# Building a minibinder for a plant lipid-transfer-type domain

The target is a bifunctional inhibitor/plant lipid transfer protein/seed storage helical domain-containing protein, and the binder is a 70-residue minibinder.

Target sequence: MGSGSTYLTLTMLVIAGCLICNTKEVSAQCGGSLPDLISQCQQYVQKTGPKIKPSAACCAVLKQFNVPCACKLITKEVASLVSIPKAVFMGRSCGLNLPAGMHCGAIVIPPAP

Starting binder sequence, the first baseline: PSIKKIKAALLTIKFAAKVAIKKLERLLNGEPDEELRRLLGGMGDDEIREMIREFERIIYYIDKILDALN

The predicted pose of the binder on its target:
């Protein structure tokens, strides 16, 4: 139960909505679908658990994105929420060209293991 | 909307809430973010911590809904 700060709750919903709207606008410009990417692929980039090869469904969604454009979505906050080594493994496993040393938003692509 | 689309929307909202929490945590740690400070309208650290708790609550309820949809 909140403290009764209804305006804080409304403010947080507005801020979250604005974050979602900004992400939707970038996604529309980069191709692909961010909701589909998150729902199909997020399991492969979790910071915990083993490194797992992505499913065909995840790869199909991931391939729809323009990679240089999608790199703009990788802010410091996004990079802190996912395992970067697993994200790169996922992209490479799906056939994306992710050369070591490439700058992708807030990160630099690490060498292949 | 189909169940698959509802799940995708909930997962997207959950991820956005996590991003918001990370931005607020960085602000509490002294990292400058003038754009975020402008959006918050001069909220103090205690109000920012309460916002983080509200986002955590939203994530909790999204997880409960996702569990119910399985």
């Amino acid at each position: 139960m909140g403290s009764g700060s209804t305006y804080l709750t409304l403010t947080m919903l507005v801020i979250a909505g604005c974050l979602i709207c900004n992400t939707k606008e970038v996604s529309a410009q980069c191709g692909g679908s961010l909701p589909d990417l998150i729902s199909q692929c997020q399991q492969y980039v979790q910071k915990t658990g083993p490194k797992i090869k992505p499913s065909a469904a995840c790869c199909a969604v991931l391939k729809q994105f323009n990679v240089p454009c999608a790199c703009k979505l990788i802010t410091k906050e996004v990079a802190s929420l996912v395992s970067i080594p697993k994200a790169v493994f996922m992209g490479r496993s799906c056939g994306l060209n992710l050369p070591a040393g490439m700058h992708c938003g807030a990160i630099v692509i690490p060498p292949a293991p | 909307p189909s169940i698959k689309k509802i799940k995708a929307a909930l997962l997207t909202i959950k991820f956005a809430a996590k991003v918001a929490i990370k931005k607020l945590e960085r602000l509490l740690n002294g990292e400058p973010d003038e754009e975020l400070r402008r959006l918050l309208g001069g909220m103090g650290d205690d109000e920012i911590r309460e916002m983080i708790r509200e986002f955590e609550r939203i994530i909790y309820y999204i997880d409960k809904i996702l569990d119910a949809l399985n």

Everything below, structures and outcomes alike, is computed by prediction; nothing has been measured in an assay.

## 1. R57M on helix 3

Problem: Binder residue Arg57 lies on helix 3. R57M swaps a long, positively charged side chain for a long, uncharged, greasy one. Does the interface notice?

Solution: Hardly: the replacement is predicted to leave binding essentially unchanged, so the baseline stays as it is. Arg57 makes no lasting contact with the target, and neither does Met57. A side chain that does not engage the target probably has little to gain or lose there, whatever its charge.

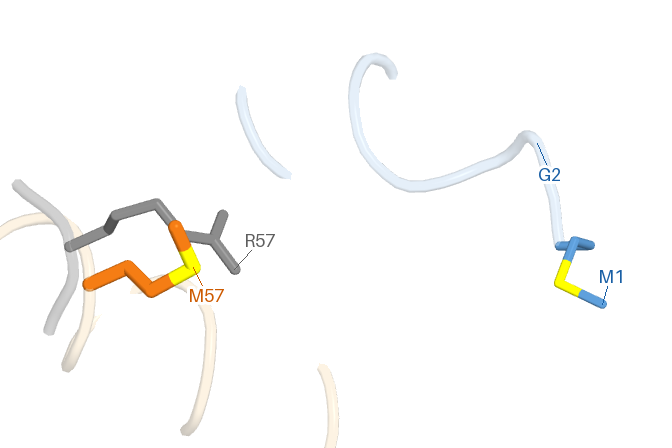
Close-up of R57M, with the old side chain in gray, the new one in orange and target residues Met1 and Gly2 in blue. Only one of the repeated predictions is pictured each time, with dashes for its possible hydrogen bonds; only those that persist from model to model count as bonds in the text.

## 2. F15R/V19E on helix 1

Problem: Two binder residues on helix 1 change together. Phe15, large and aromatic, becomes positively charged Arg, and Val19, small and greasy, becomes negatively charged Glu. Can this stretch of the helix carry charge?

Solution: The pair is predicted to bind far more weakly, and the baseline is kept. In the baseline, Phe15 rests against target residues Ile38, Val78 and Leu81, and Val19 also meets Leu81. With both replacements, the model finds no placement it can trust, so new contacts cannot be read. A likely reason is that charged groups suit this greasy patch poorly, though the step does not separate the two changes.

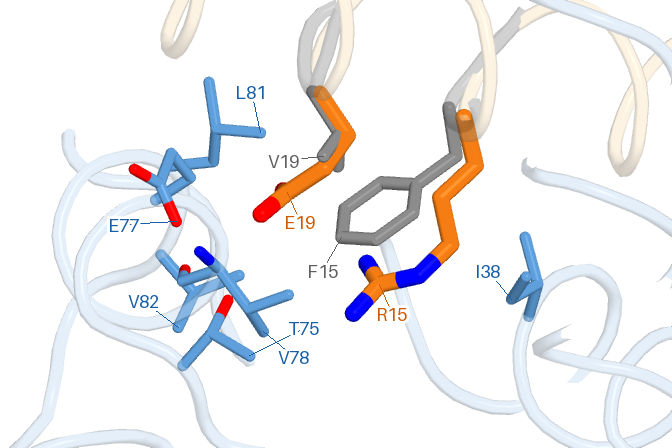
F15R/V19E laid onto the earlier design's pose, with target residues Ile38, Thr75, Glu77, Val78, Leu81 and Val82.

## 3. F15H/E50F on helices 1 and 3

Problem: Phe15 on helix 1 becomes His, still aromatic but smaller and more polar. On helix 3, Glu50 becomes Phe, trading a negative charge for a greasy ring. What does the binder gain or lose from the exchange?

Solution: F15H/E50F badly underperforms the baseline in silico and is not carried forward. Before the change, Phe15 covers the target's Ile38, Val78 and Leu81, while Glu50 lies against its Leu8. Afterwards the prediction gives no dependable pose. The loss of greasy surface at position 15 may contribute, but E50F could share the blame.

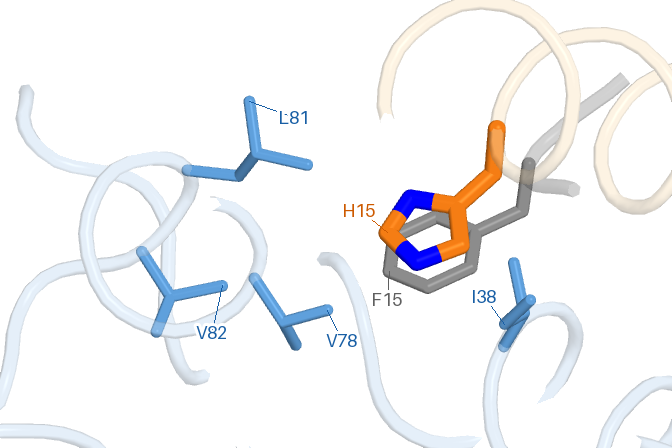
Close-up of F15H, with target residues Ile38, Val78, Leu81 and Val82.

## 4. M51I on helix 3

Problem: Met51 sits on helix 3 of the binder. M51I keeps the side chain greasy but makes it shorter and branched. Does the shape matter here?

Solution: Not measurably in the prediction: binding comes out level with the baseline, which remains in place. Met51 touches the target's Leu8 and Met12, whereas Ile51 only grazes Thr11. The reduced contact would suggest a loss, so the contacts alone do not explain why the outcome holds steady.

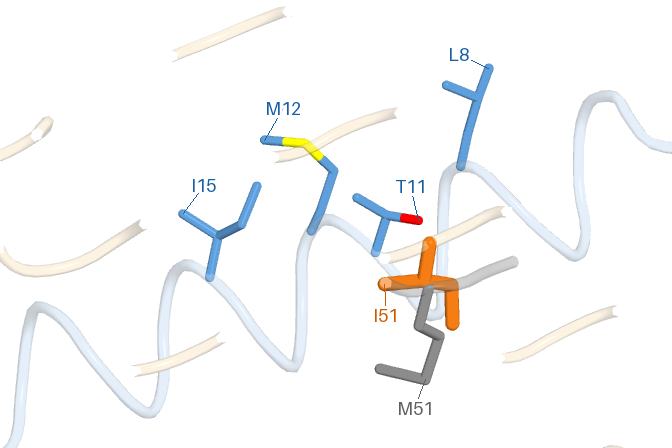
Close-up of M51I, with target residues Leu8, Thr11, Met12 and Ile15.

## 5. A8V/K22H on helix 1

Problem: Two positions on helix 1 change. Ala8 becomes the slightly larger Val, and Lys22 becomes His, which is shorter and mostly uncharged at neutral pH. How does the helix take both?

Solution: The double replacement is predicted to impair binding severely, so the baseline stands. Originally Ala8 meets the target's Pro35, and Lys22 lies along Glu77 and Leu81. The variant has no reliably predicted pose. Losing a steady positive charge near Glu77 is a plausible cause, but this step alone cannot tell K22H from A8V.

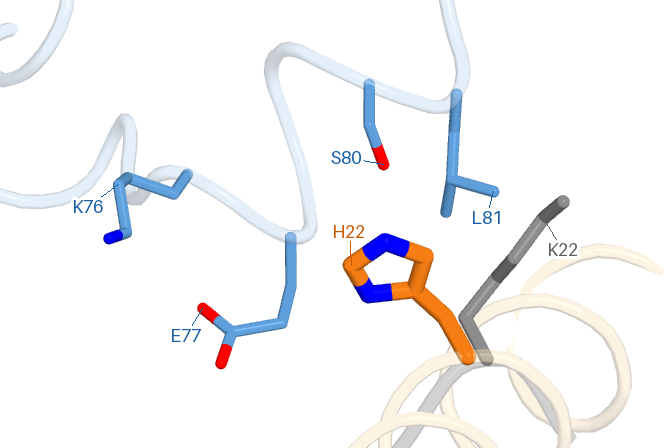
Close-up of K22H, with target residues Lys76, Glu77, Ser80 and Leu81.

## 6. E50G on helix 3

Problem: E50G strips the side chain from Glu50 on helix 3, removing both its charge and its reach. Is that side chain needed?

Solution: Predicted binding barely moves, and the baseline is retained. Glu50 touches the target's Leu8; Gly50 has no lasting contact. Nearby, the binder's Phe55 picks up target residue Ile15 while its Met51 lets go of Met12. These small exchanges may offset one another, which would fit the flat outcome.

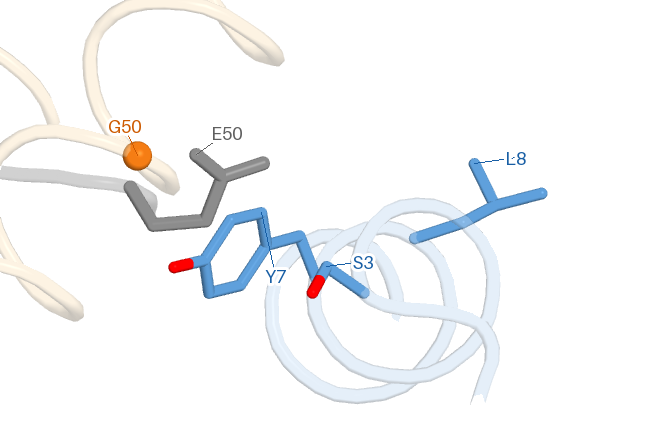
Close-up of E50G, with target residues Ser3, Tyr7 and Leu8.

## 7. K22H on helix 1

Problem: K22H now appears by itself, with Ala8 left alone. What does the His do unaccompanied?

Solution: On its own it is predicted to bind far more weakly, and the baseline does not change. Lys22 loses its modelled place beside the target's Glu77 and Leu81, and no trustworthy pose replaces it. K22H is therefore enough to cause a collapse like that of A8V/K22H, while A8V remains unjudged. The likely reason is that His is shorter than Lys and carries its positive charge less dependably beside Glu77.

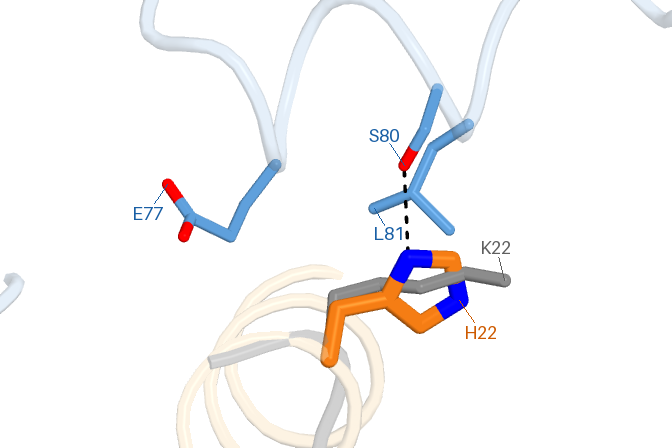
Close-up of K22H, with target residues Glu77, Ser80 and Leu81.

## 8. A8M/M51F on helices 1 and 3

Problem: Both replacements add bulk. Ala8 on helix 1 becomes long, flexible Met, and Met51 on helix 3 becomes aromatic Phe. Does more side chain mean more binding?

Solution: No, this pair is predicted to bind more weakly than the baseline, which is kept. Yet contacts are not lacking: where Ala8 meets only Pro35 of the target, Met8 reaches Pro35, Asp36 and Ser39. Met51 touches Leu8 and Met12, while Phe51 turns to Leu10 and Thr11. The whole pose shifts, perhaps to make room for the added bulk, and the two changes cannot be told apart.

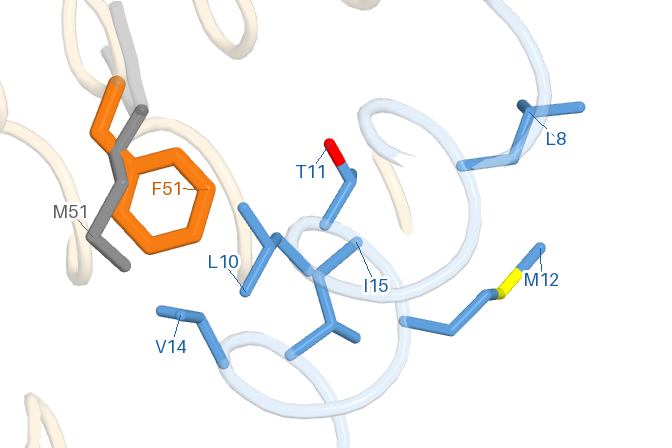
Close-up of M51F, with target residues Leu8, Leu10, Thr11, Met12, Val14 and Ile15.

## 9. K18T on helix 1

Problem: Lys18 on helix 1 has a long chain ending in a positive charge. K18T leaves a short, neutral, polar one. How much rides on that length?

Solution: A great deal, it seems: K18T falls far behind the baseline in silico and is dropped. Lys18 lies against the target's Leu81, but with Thr18 the model commits to no clear pose. Thr is probably too short to cover Leu81 as the greasy part of Lys does, though the loss of charge could also matter.

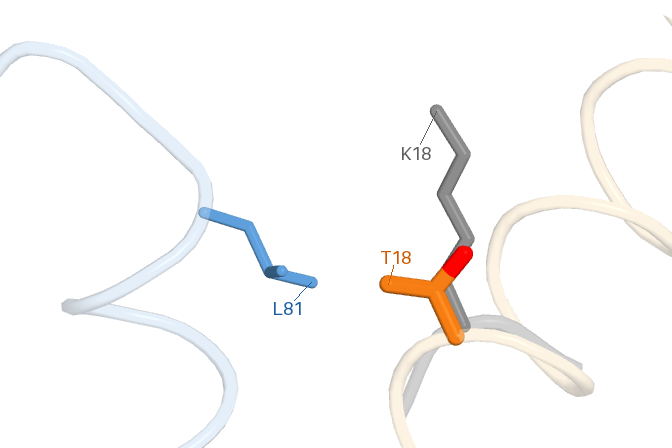
Close-up of K18T, with target residue Leu81.

## 10. K18T/V19K on helix 1

Problem: Here K18T comes with V19K, so a positive charge leaves position 18 and another arrives next door at 19. Can the neighbour make up for it?

Solution: There is no sign of rescue; the pair is predicted to impair binding heavily, and the baseline holds. Lys18 and Val19 both touch the target's Leu81 beforehand, and the variant yields no credible pose. Since K18T alone already does similar predicted damage, the effect of V19K cannot be read. A charge at 19 is at least unlikely to suit greasy Leu81 as well as Val does.

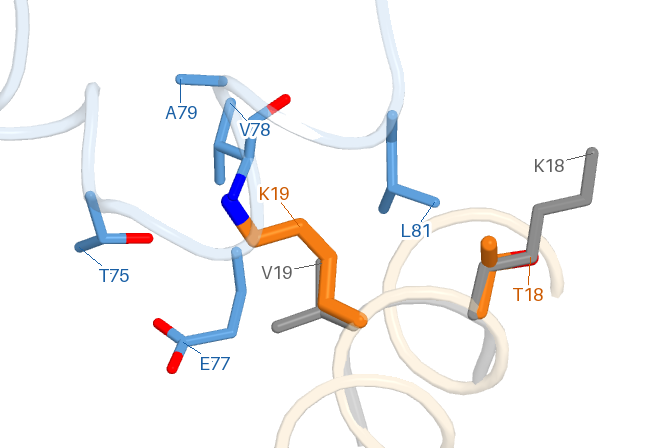
K18T/V19K laid onto the earlier design's pose, with target residues Thr75, Glu77, Val78, Ala79 and Leu81.

## 11. E54V on helix 3

Problem: E54V turns a negatively charged side chain on helix 3 into a compact greasy one. Does the target prefer either?

Solution: The prediction shows no real preference, and the baseline remains. Glu54 and Val54 both rest against the target's Met12. Because the same contact survives the change, the charge of Glu54 probably contributes little at this spot.

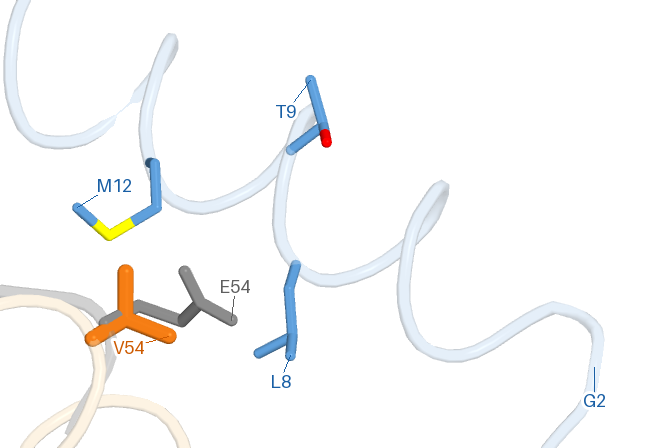
Close-up of E54V, with target residues Gly2, Leu8, Thr9 and Met12.

## 12. L11M on helix 1

Problem: L11M exchanges one greasy side chain on helix 1 for another that is longer and more flexible. Is that enough to register?

Solution: Yes, L11M is predicted to bind more tightly, and it becomes part of the baseline. Leu11 touches the target's Ser39; Met11 keeps that contact and adds Gln42. The extra length of Met is the likely reason for the wider reach.

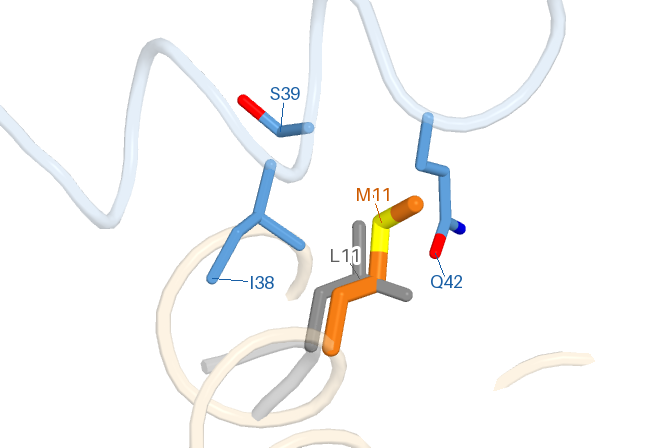
Close-up of L11M, with target residues Ile38, Ser39 and Gln42.

## 13. I13E/A16L on helix 1

Problem: With L11M in place, two more residues on helix 1 change. Greasy Ile13 becomes negatively charged Glu, and small Ala16 becomes the larger Leu. What does each find on the target?

Solution: Together they are predicted to improve binding, and both join the baseline. Ile13 has no lasting contact, whereas Glu13 forms a salt bridge with the target's Lys24. Ala16 only brushes Leu19, but Leu16 fits against Ile20, Thr23 and Lys24. Elsewhere, the binder's Thr12, Leu39 and Phe55 gain the target's Leu34, Leu19 and Ala16 respectively, while Met43 gives up Tyr7. Opposite charge at 13 and added size at 16 both plausibly help, but their shares are not separated.

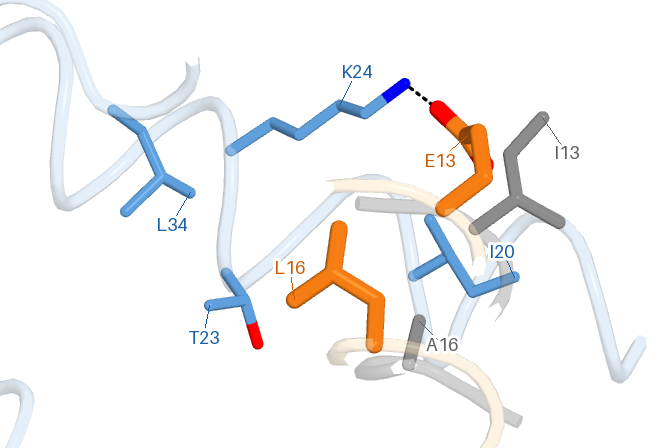
Close-up of I13E/A16L, with target residues Ile20, Thr23, Lys24 and Leu34.

## 14. K23R/M51I on helices 1 and 3

Problem: K23R keeps the positive charge on helix 1 but changes the group that carries it. M51I, seen earlier by itself, returns on helix 3 of the updated baseline. Does the new setting alter the answer?

Solution: The pair outperforms the baseline in silico, and both replacements are carried forward. Their own contacts stay the same: position 23 remains on the target's Glu77, and position 51 on Met12 and Ile15. The gains lie elsewhere, where the binder's Val19 meets Val78 and its Met43 meets Thr11. A slightly better overall fit is possible, but the contacts do not show which replacement brings it.

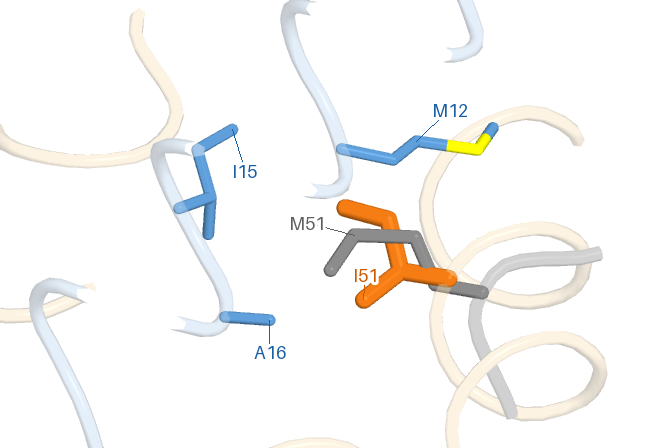
Close-up of M51I, with target residues Met12, Ile15 and Ala16.

## 15. R57M on helix 3

Problem: R57M comes back, now on a baseline holding L11M, I13E, A16L, K23R and M51I. Does the changed background give Met57 something to do?

Solution: Apparently not, as predicted binding is again on a par with the baseline, which stays put. Neither Arg57 nor Met57 holds a lasting contact with the target. The position probably lies outside the working interface in both backgrounds.

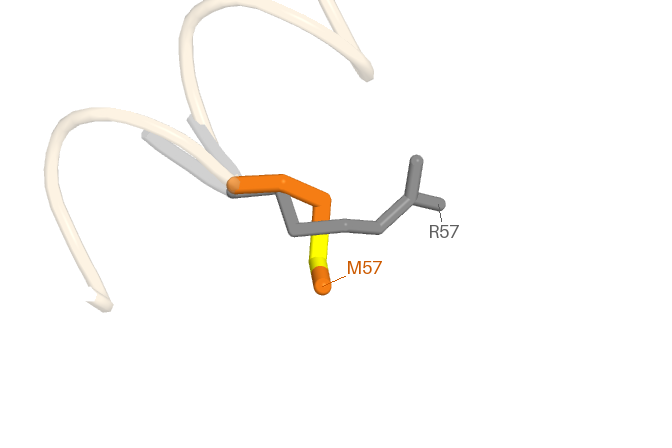
Close-up of R57M, with no target residue close enough to be drawn.

## 16. A17N/K22R on helix 1

Problem: Ala17 becomes polar Asn, and Lys22 becomes Arg, which is also long and positively charged. How does position 22 respond when its charge is kept?

Solution: Calmly: the pair is predicted to match the baseline without surpassing it, so neither replacement is adopted. Asn17 makes only a passing contact with the target's Ile20, where Ala17 has none that lasts. Arg22 holds the same Glu77 and Leu81 as Lys22. Keeping length and positive charge is the likely reason K22R is tolerated where K22H is not.

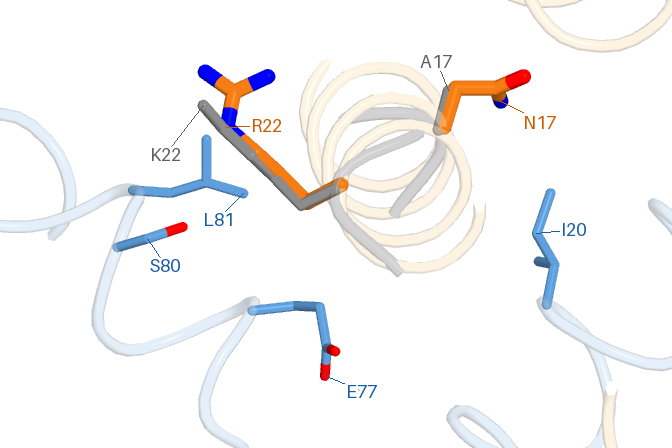
Close-up of A17N/K22R, with target residues Ile20, Glu77, Ser80 and Leu81.

## The best design

The overall best is the baseline reached with K23R/M51I. It carries L11M, I13E, A16L, K23R and M51I, and is predicted to bind far more tightly than the starting design.

Final binder sequence: PSIKKIKAALMTEKFLAKVAIKRLERLLNGEPDEELRRLLGGMGDDEIREIIREFERIIYYIDKILDALN

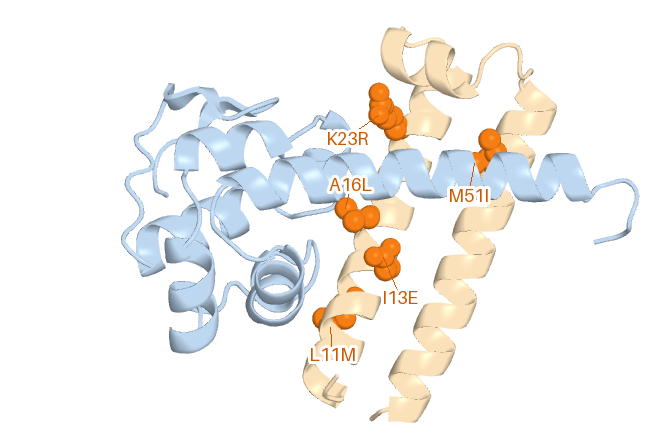
The whole final complex, with the target in pale blue, the binder in pale orange and the side chains that differ from the start as orange spheres.

## What this target wants from a binder

The predictions favor a helix 1 that matches greasy to greasy and charge to opposite charge. At its centre, binder residues Phe15 and Val19 cover the target's Val78 and Leu81, with Phe15 also reaching Ile38 and Val82. Large aromatic and compact greasy side chains are the safest choices there. Polar or charged substitutes accompany severe predicted losses, though always alongside another change.

Around that core, long, positively charged side chains are favored. Position 22 wants Lys or Arg beside Glu77 and Leu81, and His is best avoided. Position 18 wants Lys rather than Thr against Leu81. Position 23 accepts Lys or Arg near Glu77.

Further along the helix, Met at 11 is favored over Leu. Glu at 13, facing Lys24, and Leu at 16, against Ile20, Thr23 and Lys24, are favored as a pair.

Helix 3 is more forgiving. Position 51 takes Met or Ile near Met12 and Ile15, while Phe there, tried only together with Met at 8, goes with a shifted pose and weaker predicted binding. Position 50 tolerates Gly, 54 tolerates Val, and 57 seems free to vary. The broad lesson is that the predictions reward a side chain suited to its neighbours, and added bulk or extra contacts do not guarantee a gain.